Target, an RNase H type-1 domain-containing protein from Bacillaceae: MLEVYTDAATKGNPGPSAIAIVWKKDKQQEVMTEAIGTYSNHEAEFYAVERALQLSIEYYPHEILSFRSDSKVVVDTIEKNYTGNAQFQPYLARITQLADAVPYFFIKWIPEKQNGQADKLARQTLKDM

Starting nanobody, numbered sequentially rather than by an antibody scheme: EVQLVESGGGVVQPGGSLRLSCVASRISYEFTFRAWYRQTPGNQRDWLATILLFAPSKYADSVKGRFTVSRDNAKNTVYLQMNSLRPEDTALYYCRDFAYGYWGQGTLVTVSS

The two are predicted to dock like this:
Amino acid sequence: MLEVYTDAATKGNPGPSAIAIVWKKDKQQEVMTEAIGTYSNHEAEFYAVERALQLSIEYYPHEILSFRSDSKVVVDTIEKNYTGNAQFQPYLARITQLADAVPYFFIKWIPEKQNGQADKLARQTLKDM
Amino acid sequence: EVQLVESGGGVVQPGGSLRLSCVASRISYEFTFRAWYRQTPGNQRDWLATILLFAPSKYADSVKGRFTVSRDNAKNTVYLQMNSLRPEDTALYYCRDFAYGYWGQGTLVTVSS
Repeated sequence: MLEVYTDAATKGNPGPSAIAIVWKKDKQQEVMTEAIGTYSNHEAEFYAVERALQLSIEYYPHEILSFRSDSKVVVDTIEKNYTGNAQFQPYLARITQLADAVPYFFIKWIPEKQNGQADKLARQTLKDM
Repeated sequence: EVQLVESGGGVVQPGGSLRLSCVASRISYEFTFRAWYRQTPGNQRDWLATILLFAPSKYADSVKGRFTVSRDNAKNTVYLQMNSLRPEDTALYYCRDFAYGYWGQGTLVTVSS
């Protein structure tokens, strides 16, 4: 099982954005960051989950994925498999399709203080842009 | 700030071998995605291989079976072992660390008679 932490940072809303992804297993971790262009705050958080799923399918196709996000909007939307927000619907659709391609996918909300590494990586990536 | 230094490039005959090294000077992100790329003049960088922590490494079709990546975590170093080299492998070879998207300066490999 891989624990997957995601976060996003955005300069403005919408604005230039960056994401961070942290895979954790057996007291080891692997990180990735990416400058992603212009996103709103919430859209960048959705994209972080989508991108982490894409990479996990490509590199870790046989792992159970346990996602962590500090965005209640993202977690609630994915858990309900529903959004009335037209901006979020394309992300939810793609995330749902990607989740069907892995053995098991879970997502869990965590407080910001428990997502400090992903947050720091995303903010530093944005700052370095 | 992370600094990446590639080394091990040089001139080699067709059919020869070289081992490239990529050393990171910071250890804050001991286990990061690292990848090798190469570039010829006037072209974009081509992906060659990616080292993964929790899965076998991945390779581009053009180098599968000839190139092998490995990692020494104690030295924060990744390697590219290049075998059966051909003139078309002549390029500037780059290492990339994905923690902040850093690139090294590159090391030149020339394959010629």

The site on the target centered on the strands carrying Trp23 to Lys25 and Gln28 to Thr33. Around them lay Leu2, a helix ending at Tyr59, the loop residue Tyr60, and a helical stretch including Gln117 and Leu121. All structures and effects here come from computational prediction, and real binding may differ. Each trial was compared with the reference, meaning the best design up to that point, initially the starting nanobody.

Trial 1 put lysine in place of Phe33 in CDR1 and asparagine in place of Gly101 in CDR3, and the pair was predicted to be neutral. Lysine's long chain kept the phenylalanine's contacts with target Trp23, Glu30, Met32 and Tyr59, and added a salt bridge to that glutamate. Position 101 only grazed the target either way. Binder Tyr100 gained contact with target Thr125, while binder Lys58 lost target Tyr59. The reference was unchanged.

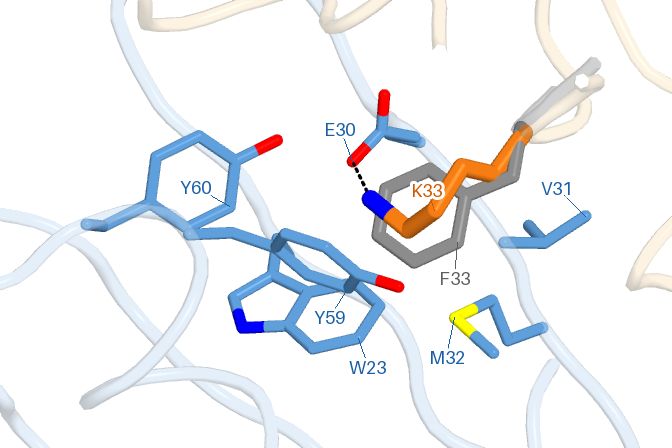
Lysine in place of Phe33, with the old side chain gray, the new one orange, and target residues including Trp23, Glu30 and Tyr59 blue. Dashes in these pictures mark polar contacts in a single prediction; the discussion ignores those that don't recur across predictions.

In trial 2, lysine in place of Phe33 with tyrosine in place of Phe54 in CDR2 was predicted to bind far worse. The variant had no reliable pose. Phe54 had nestled among target Leu2, Trp23, Tyr60 and neighboring strand residues. Since Lys33 had been accommodated in trial 1, tyrosine was the likelier cause, perhaps because its hydroxyl found no room or partner there.

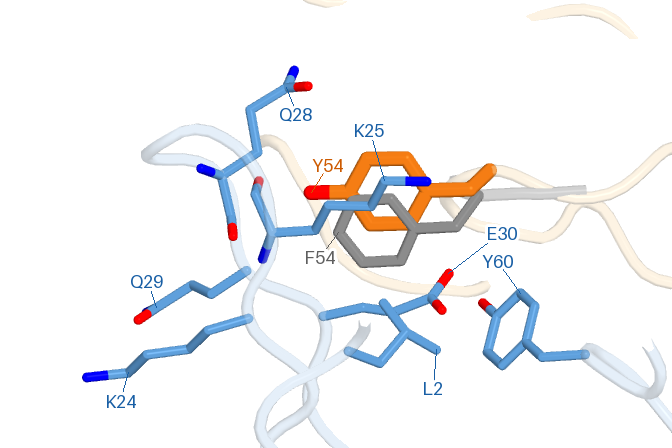
Tyrosine in place of Phe54, overlaid on the reference pose near target Leu2, Lys25 and Tyr60.

Trial 3 combined histidine in place of Thr32 in CDR1 with glutamate in place of Lys58 in CDR2, and was predicted to be severely damaging. Thr32 had rested against target Val31, and Lys58 against target Tyr59. The charge reversal may have been unfavorable near target Glu58, but with no dependable pose, neither substitution could be singled out.

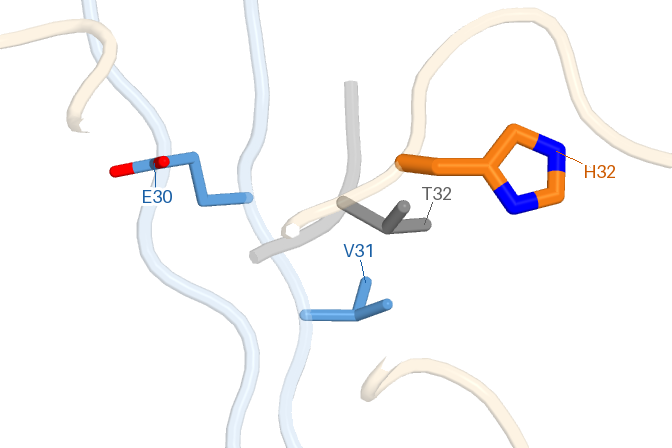
Histidine in place of Thr32, beside target Glu30 and Val31.

Leucine in place of Phe31 in CDR1 and aspartate in place of Ala99 in CDR3, in trial 4, were predicted to destabilize the complex greatly. The binding mode became uncertain. Phe31 had only brushed the target, while Ala99's backbone had hydrogen-bonded to target Thr33. A charge beside that bond might have been costly, as might losing a ring that supported CDR1.

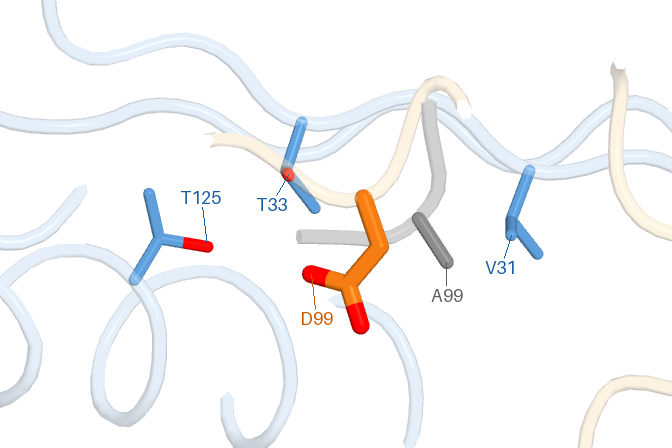
Aspartate in place of Ala99, overlaid on the reference pose near target Val31, Thr33 and Thr125.

Trial 5 placed leucine in place of Ala99 and glycine in place of Tyr100, both in CDR3, and was predicted to bind better. Leu99 lay against target Thr33, whereas alanine had offered a backbone hydrogen bond. Gly100 still bonded to that threonine through its backbone but gave up the tyrosine's contacts with target Leu121 and Gln124.

Elsewhere, binder Phe31 gained a backbone-to-backbone hydrogen bond with target Val31 as binder Thr32 lost its packing there. Binder Phe33 traded target Met32 for Tyr60, and binder Thr50 reached target Tyr59. Removing the large ring may have let the nanobody settle better along the strand, though the credit belonged to the pair. Both substitutions entered the reference.

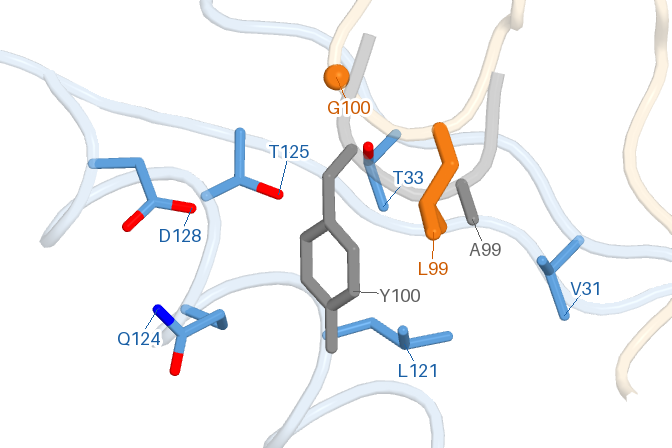
Leucine in place of Ala99 and glycine in place of Tyr100, near target Thr33, Leu121 and Gln124.

For trial 6, methionine in place of Phe33 and proline in place of Leu52 in CDR2 were predicted to strengthen binding greatly. Methionine kept the ring's partners, target Trp23, Glu30, Tyr59 and Tyr60. Proline touched both tyrosines, where leucine had reached only Tyr59. Binder Thr50 gained a hydrogen bond to target Tyr59, and the backbones of binder Leu53 and Phe54 gained bonds to target Tyr60, although Leu53 lost contact with target Gln28 and Gln29.

Flexible methionine and proline's flat ring both suit aromatic surfaces, and proline may also have held CDR2 in a shape suited to the new bonds. Their separate contributions were unresolved, and both were carried into the reference.

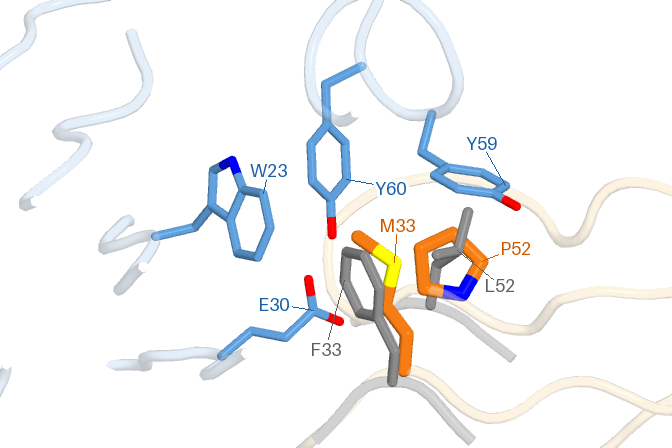
Methionine in place of Phe33 and proline in place of Leu52, with target Trp23, Glu30, Tyr59 and Tyr60.

With valine in place of Leu53 in CDR2 and tyrosine in place of Phe98 in CDR3, trial 7 was predicted to be strongly deleterious. No convincing pose emerged. Leu53 had lain against target Glu30, with its backbone bonded to that residue and target Tyr60. Phe98 had covered target Met32 and paired its backbone with target Thr33. Shorter, beta-branched valine could have disturbed the first arrangement, or the added hydroxyl the second.

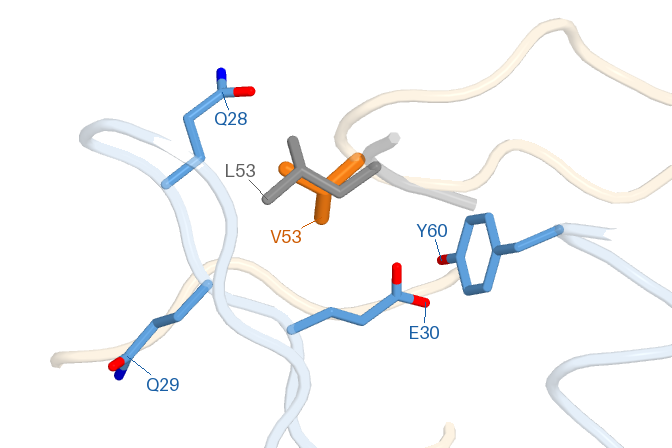
Valine in place of Leu53, near target Gln29, Glu30 and Tyr60.

Trial 8 paired glycine in place of Ala55 in CDR2 with tyrosine in place of Phe98, and was predicted to weaken binding. Tyr98 preserved the contacts with target Met32 and Thr33, which made valine the stronger suspect in trial 7. Glycine largely lost alanine's contact with target Tyr60, and binder Leu53 lost its bond to the same residue. Removing the methyl group plausibly loosened CDR2, though a cost from Tyr98 remained possible.

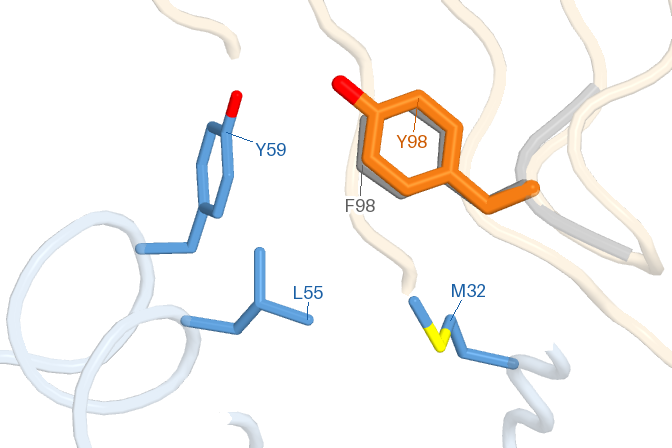
Tyrosine in place of Phe98, beside target Met32, Leu55 and Tyr59.

A much weaker complex was predicted in trial 9, which had tyrosine in place of Phe31 and serine in place of Gly100. Serine retained glycine's backbone bonds to target Thr33. Tyr31, however, lost the backbone pairing with target Val31 and merely skimmed the strand. That suggested CDR1 had slipped, though either substitution could have been responsible.

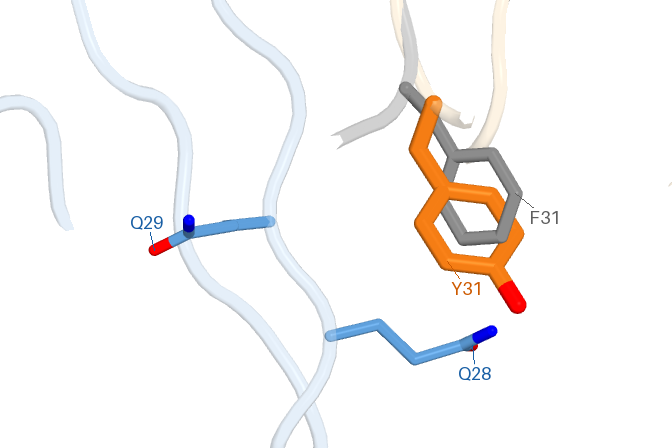
Tyrosine in place of Phe31, near target Gln28 and Gln29.

In trial 10, tryptophan in place of Ala55 and tyrosine in place of Leu99 were predicted to be highly damaging. The nanobody could not be placed with confidence. Alanine had fitted against target Tyr60 and leucine against target Thr33, so either larger ring may have crowded a neighboring set of backbone hydrogen bonds.

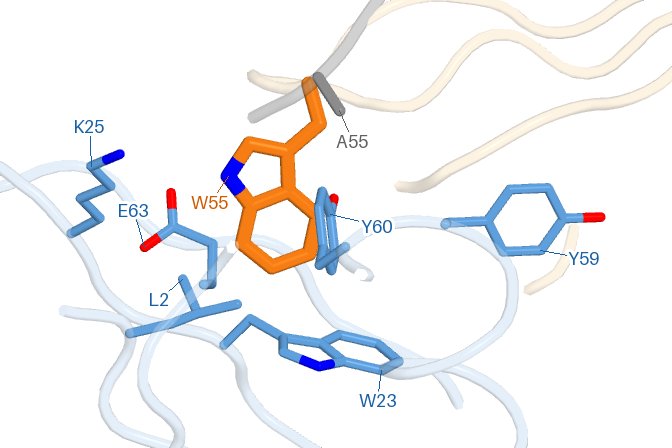
Tryptophan in place of Ala55, overlaid on the reference pose near target Leu2, Tyr60 and Glu63.

Trial 11 introduced aspartate in place of Leu53 and arginine in place of Phe54, and binding was predicted to be far worse. There was no trustworthy pose to inspect. Aspartate would have put a negative charge where leucine met target Glu30, and arginine a positive one into the largely nonpolar spot by target Leu2, Trp23 and Lys25. Either mismatch could have sufficed.

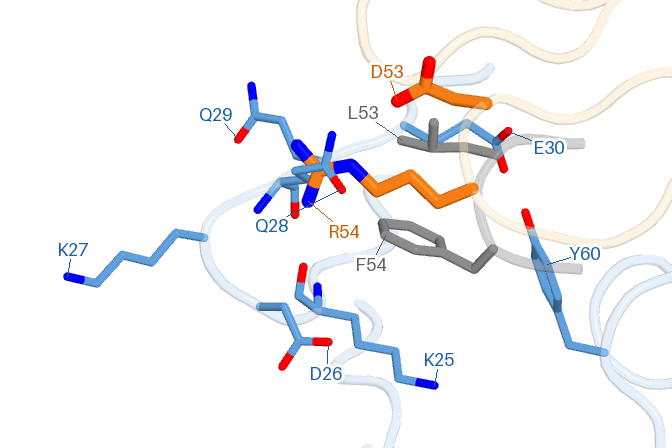
Aspartate in place of Leu53 and arginine in place of Phe54, overlaid on the reference pose near target Lys25, Glu30 and Tyr60.

Serine in place of Thr32 and tryptophan in place of Met33 made up trial 12, which was predicted to destabilize the complex severely. Position 32 stayed marginal. Tryptophan kept methionine's partners, reached target Leu55 and hydrogen-bonded to target Glu30 and Tyr60, while binder Arg71 gained a salt bridge to that glutamate. Yet binder Leu53 and Phe54 lost their bonds to target Tyr60, and binder Gly100 lost its backbone pairing with target Thr33. The bulky indole probably made its contacts by pushing the other loops out of position.

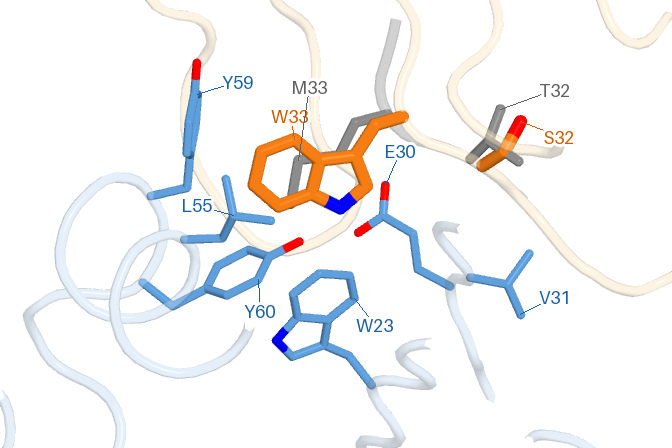
Serine in place of Thr32 and tryptophan in place of Met33, with target Trp23, Glu30, Leu55 and Tyr60.

Trial 13, with tyrosine in place of Thr50 and leucine in place of Phe54, both in CDR2, was predicted to weaken binding sharply. Its pose was unresolved. Thr50 had both touched and hydrogen-bonded to target Tyr59, a fit that a large ring might have spoiled. Leucine, though hydrophobic, lacked the broad face that Phe54 had presented among target Leu2, Trp23 and Tyr60.

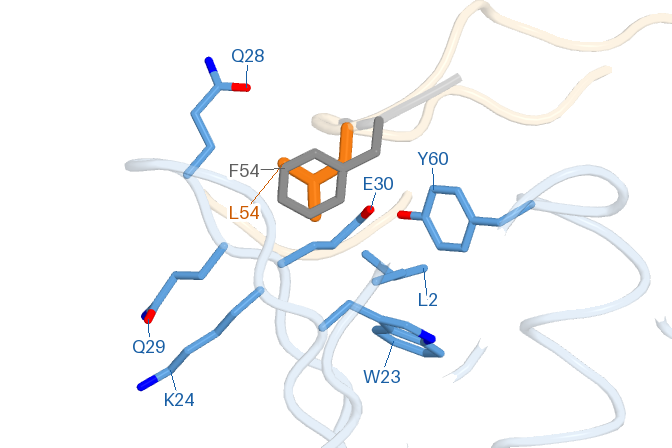
Leucine in place of Phe54, near target Leu2, Trp23 and Tyr60.

In trial 14, tryptophan in place of Tyr29 in CDR1 and leucine in place of Phe98 were predicted to be very deleterious. No clear binding mode remained. Tyr29 had made no consistent target contact in the reference, so the loss of the ring over target Met32 was the more direct explanation, although tryptophan could have reshaped CDR1.

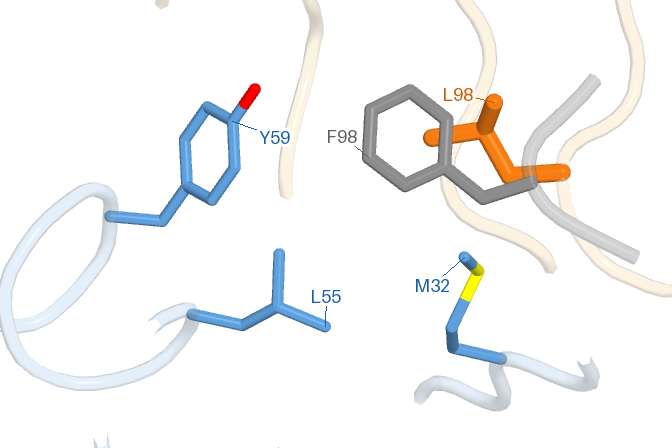
Leucine in place of Phe98, beside target Met32, Leu55 and Tyr59.

The variant in trial 15, carrying isoleucine in place of Pro52 and serine in place of Phe54, was predicted to bind much worse. It too lacked a credible pose. Isoleucine removed proline's backbone constraint beside target Tyr59 and Tyr60, and small, polar serine would have left most of the phenylalanine's space empty.

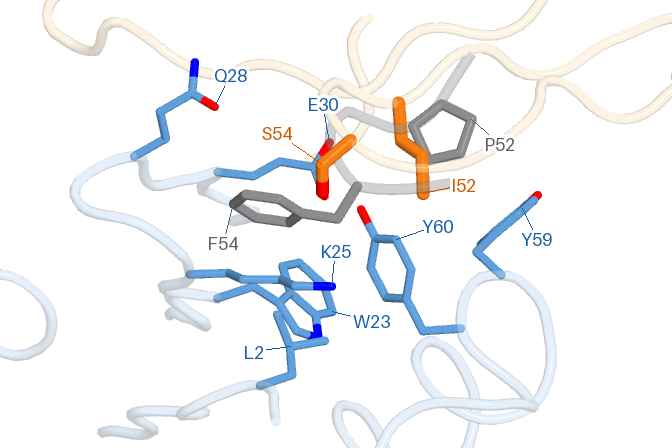
Isoleucine in place of Pro52 and serine in place of Phe54, overlaid on the reference pose near target Trp23, Tyr59 and Tyr60.

Trial 16 used asparagine in place of Leu53 and histidine in place of Tyr102 in CDR3, and was predicted to be strongly damaging. Asparagine hydrogen-bonded to the backbone of target Gln29 and kept its own backbone bond to target Glu30, but lost leucine's packing there and the bond to target Tyr60. Binder Met33 and Pro52 also lost contact with that tyrosine. Histidine gave up only a faint contact with target Asp128, so CDR2 drifting from Tyr60 seemed the likelier cause.

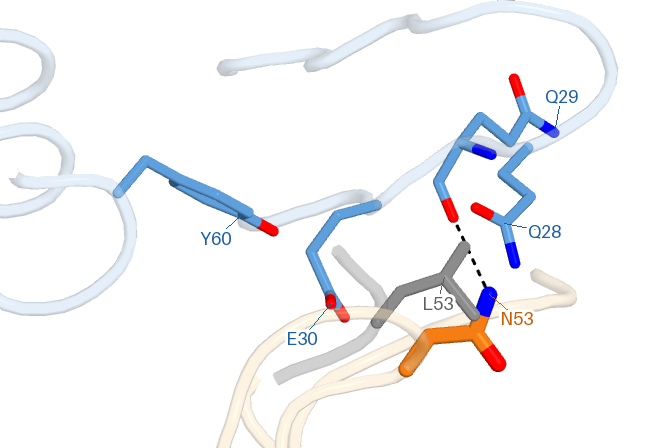
Asparagine in place of Leu53, near target Gln29, Glu30 and Tyr60.

The best design overall came from trial 6, with Met33, Pro52, Leu99 and Gly100. It was predicted to bind far better than the starting nanobody, with a confidently modelled interface.

Final sequence: EVQLVESGGGVVQPGGSLRLSCVASRISYEFTMRAWYRQTPGNQRDWLATIPLFAPSKYADSVKGRFTVSRDNAKNTVYLQMNSLRPEDTALYYCRDFLGGYWGQGTLVTVSS

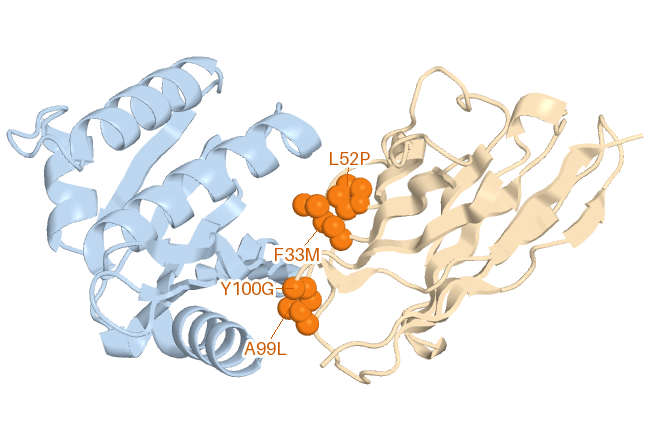
The final complex, with the target pale blue, the binder pale orange and the side chains that differ from the start as orange spheres.

For this target, the predictions favored backbone pairing along the strand, with binder Phe31 bonded to target Val31 and binder Phe98 and Gly100 to target Thr33. The preferred side chains there were a ring at binder position 98 over target Met32, leucine at 99 and minimal bulk at 100.

They also favored a close fit around target Trp23, Tyr59 and Tyr60. On the binder, that meant flexible methionine at 33, a small hydroxyl-bearing residue at 50, proline at 52, leucine at 53, phenylalanine at 54 and alanine at 55. At the edges, binder Lys58 formed a salt bridge with target Glu58, and binder Glu30 hydrogen-bonded to target Gln117.

Every variant replacing binder Leu53 or Phe54 was predicted to bind far worse, as were those with larger rings at 33, 50, 55 or 99, though all of these came in pairs. Above all, the predictions argued against gaining side-chain contacts at the expense of the binder's backbone hydrogen bonds to the target strand and Tyr60.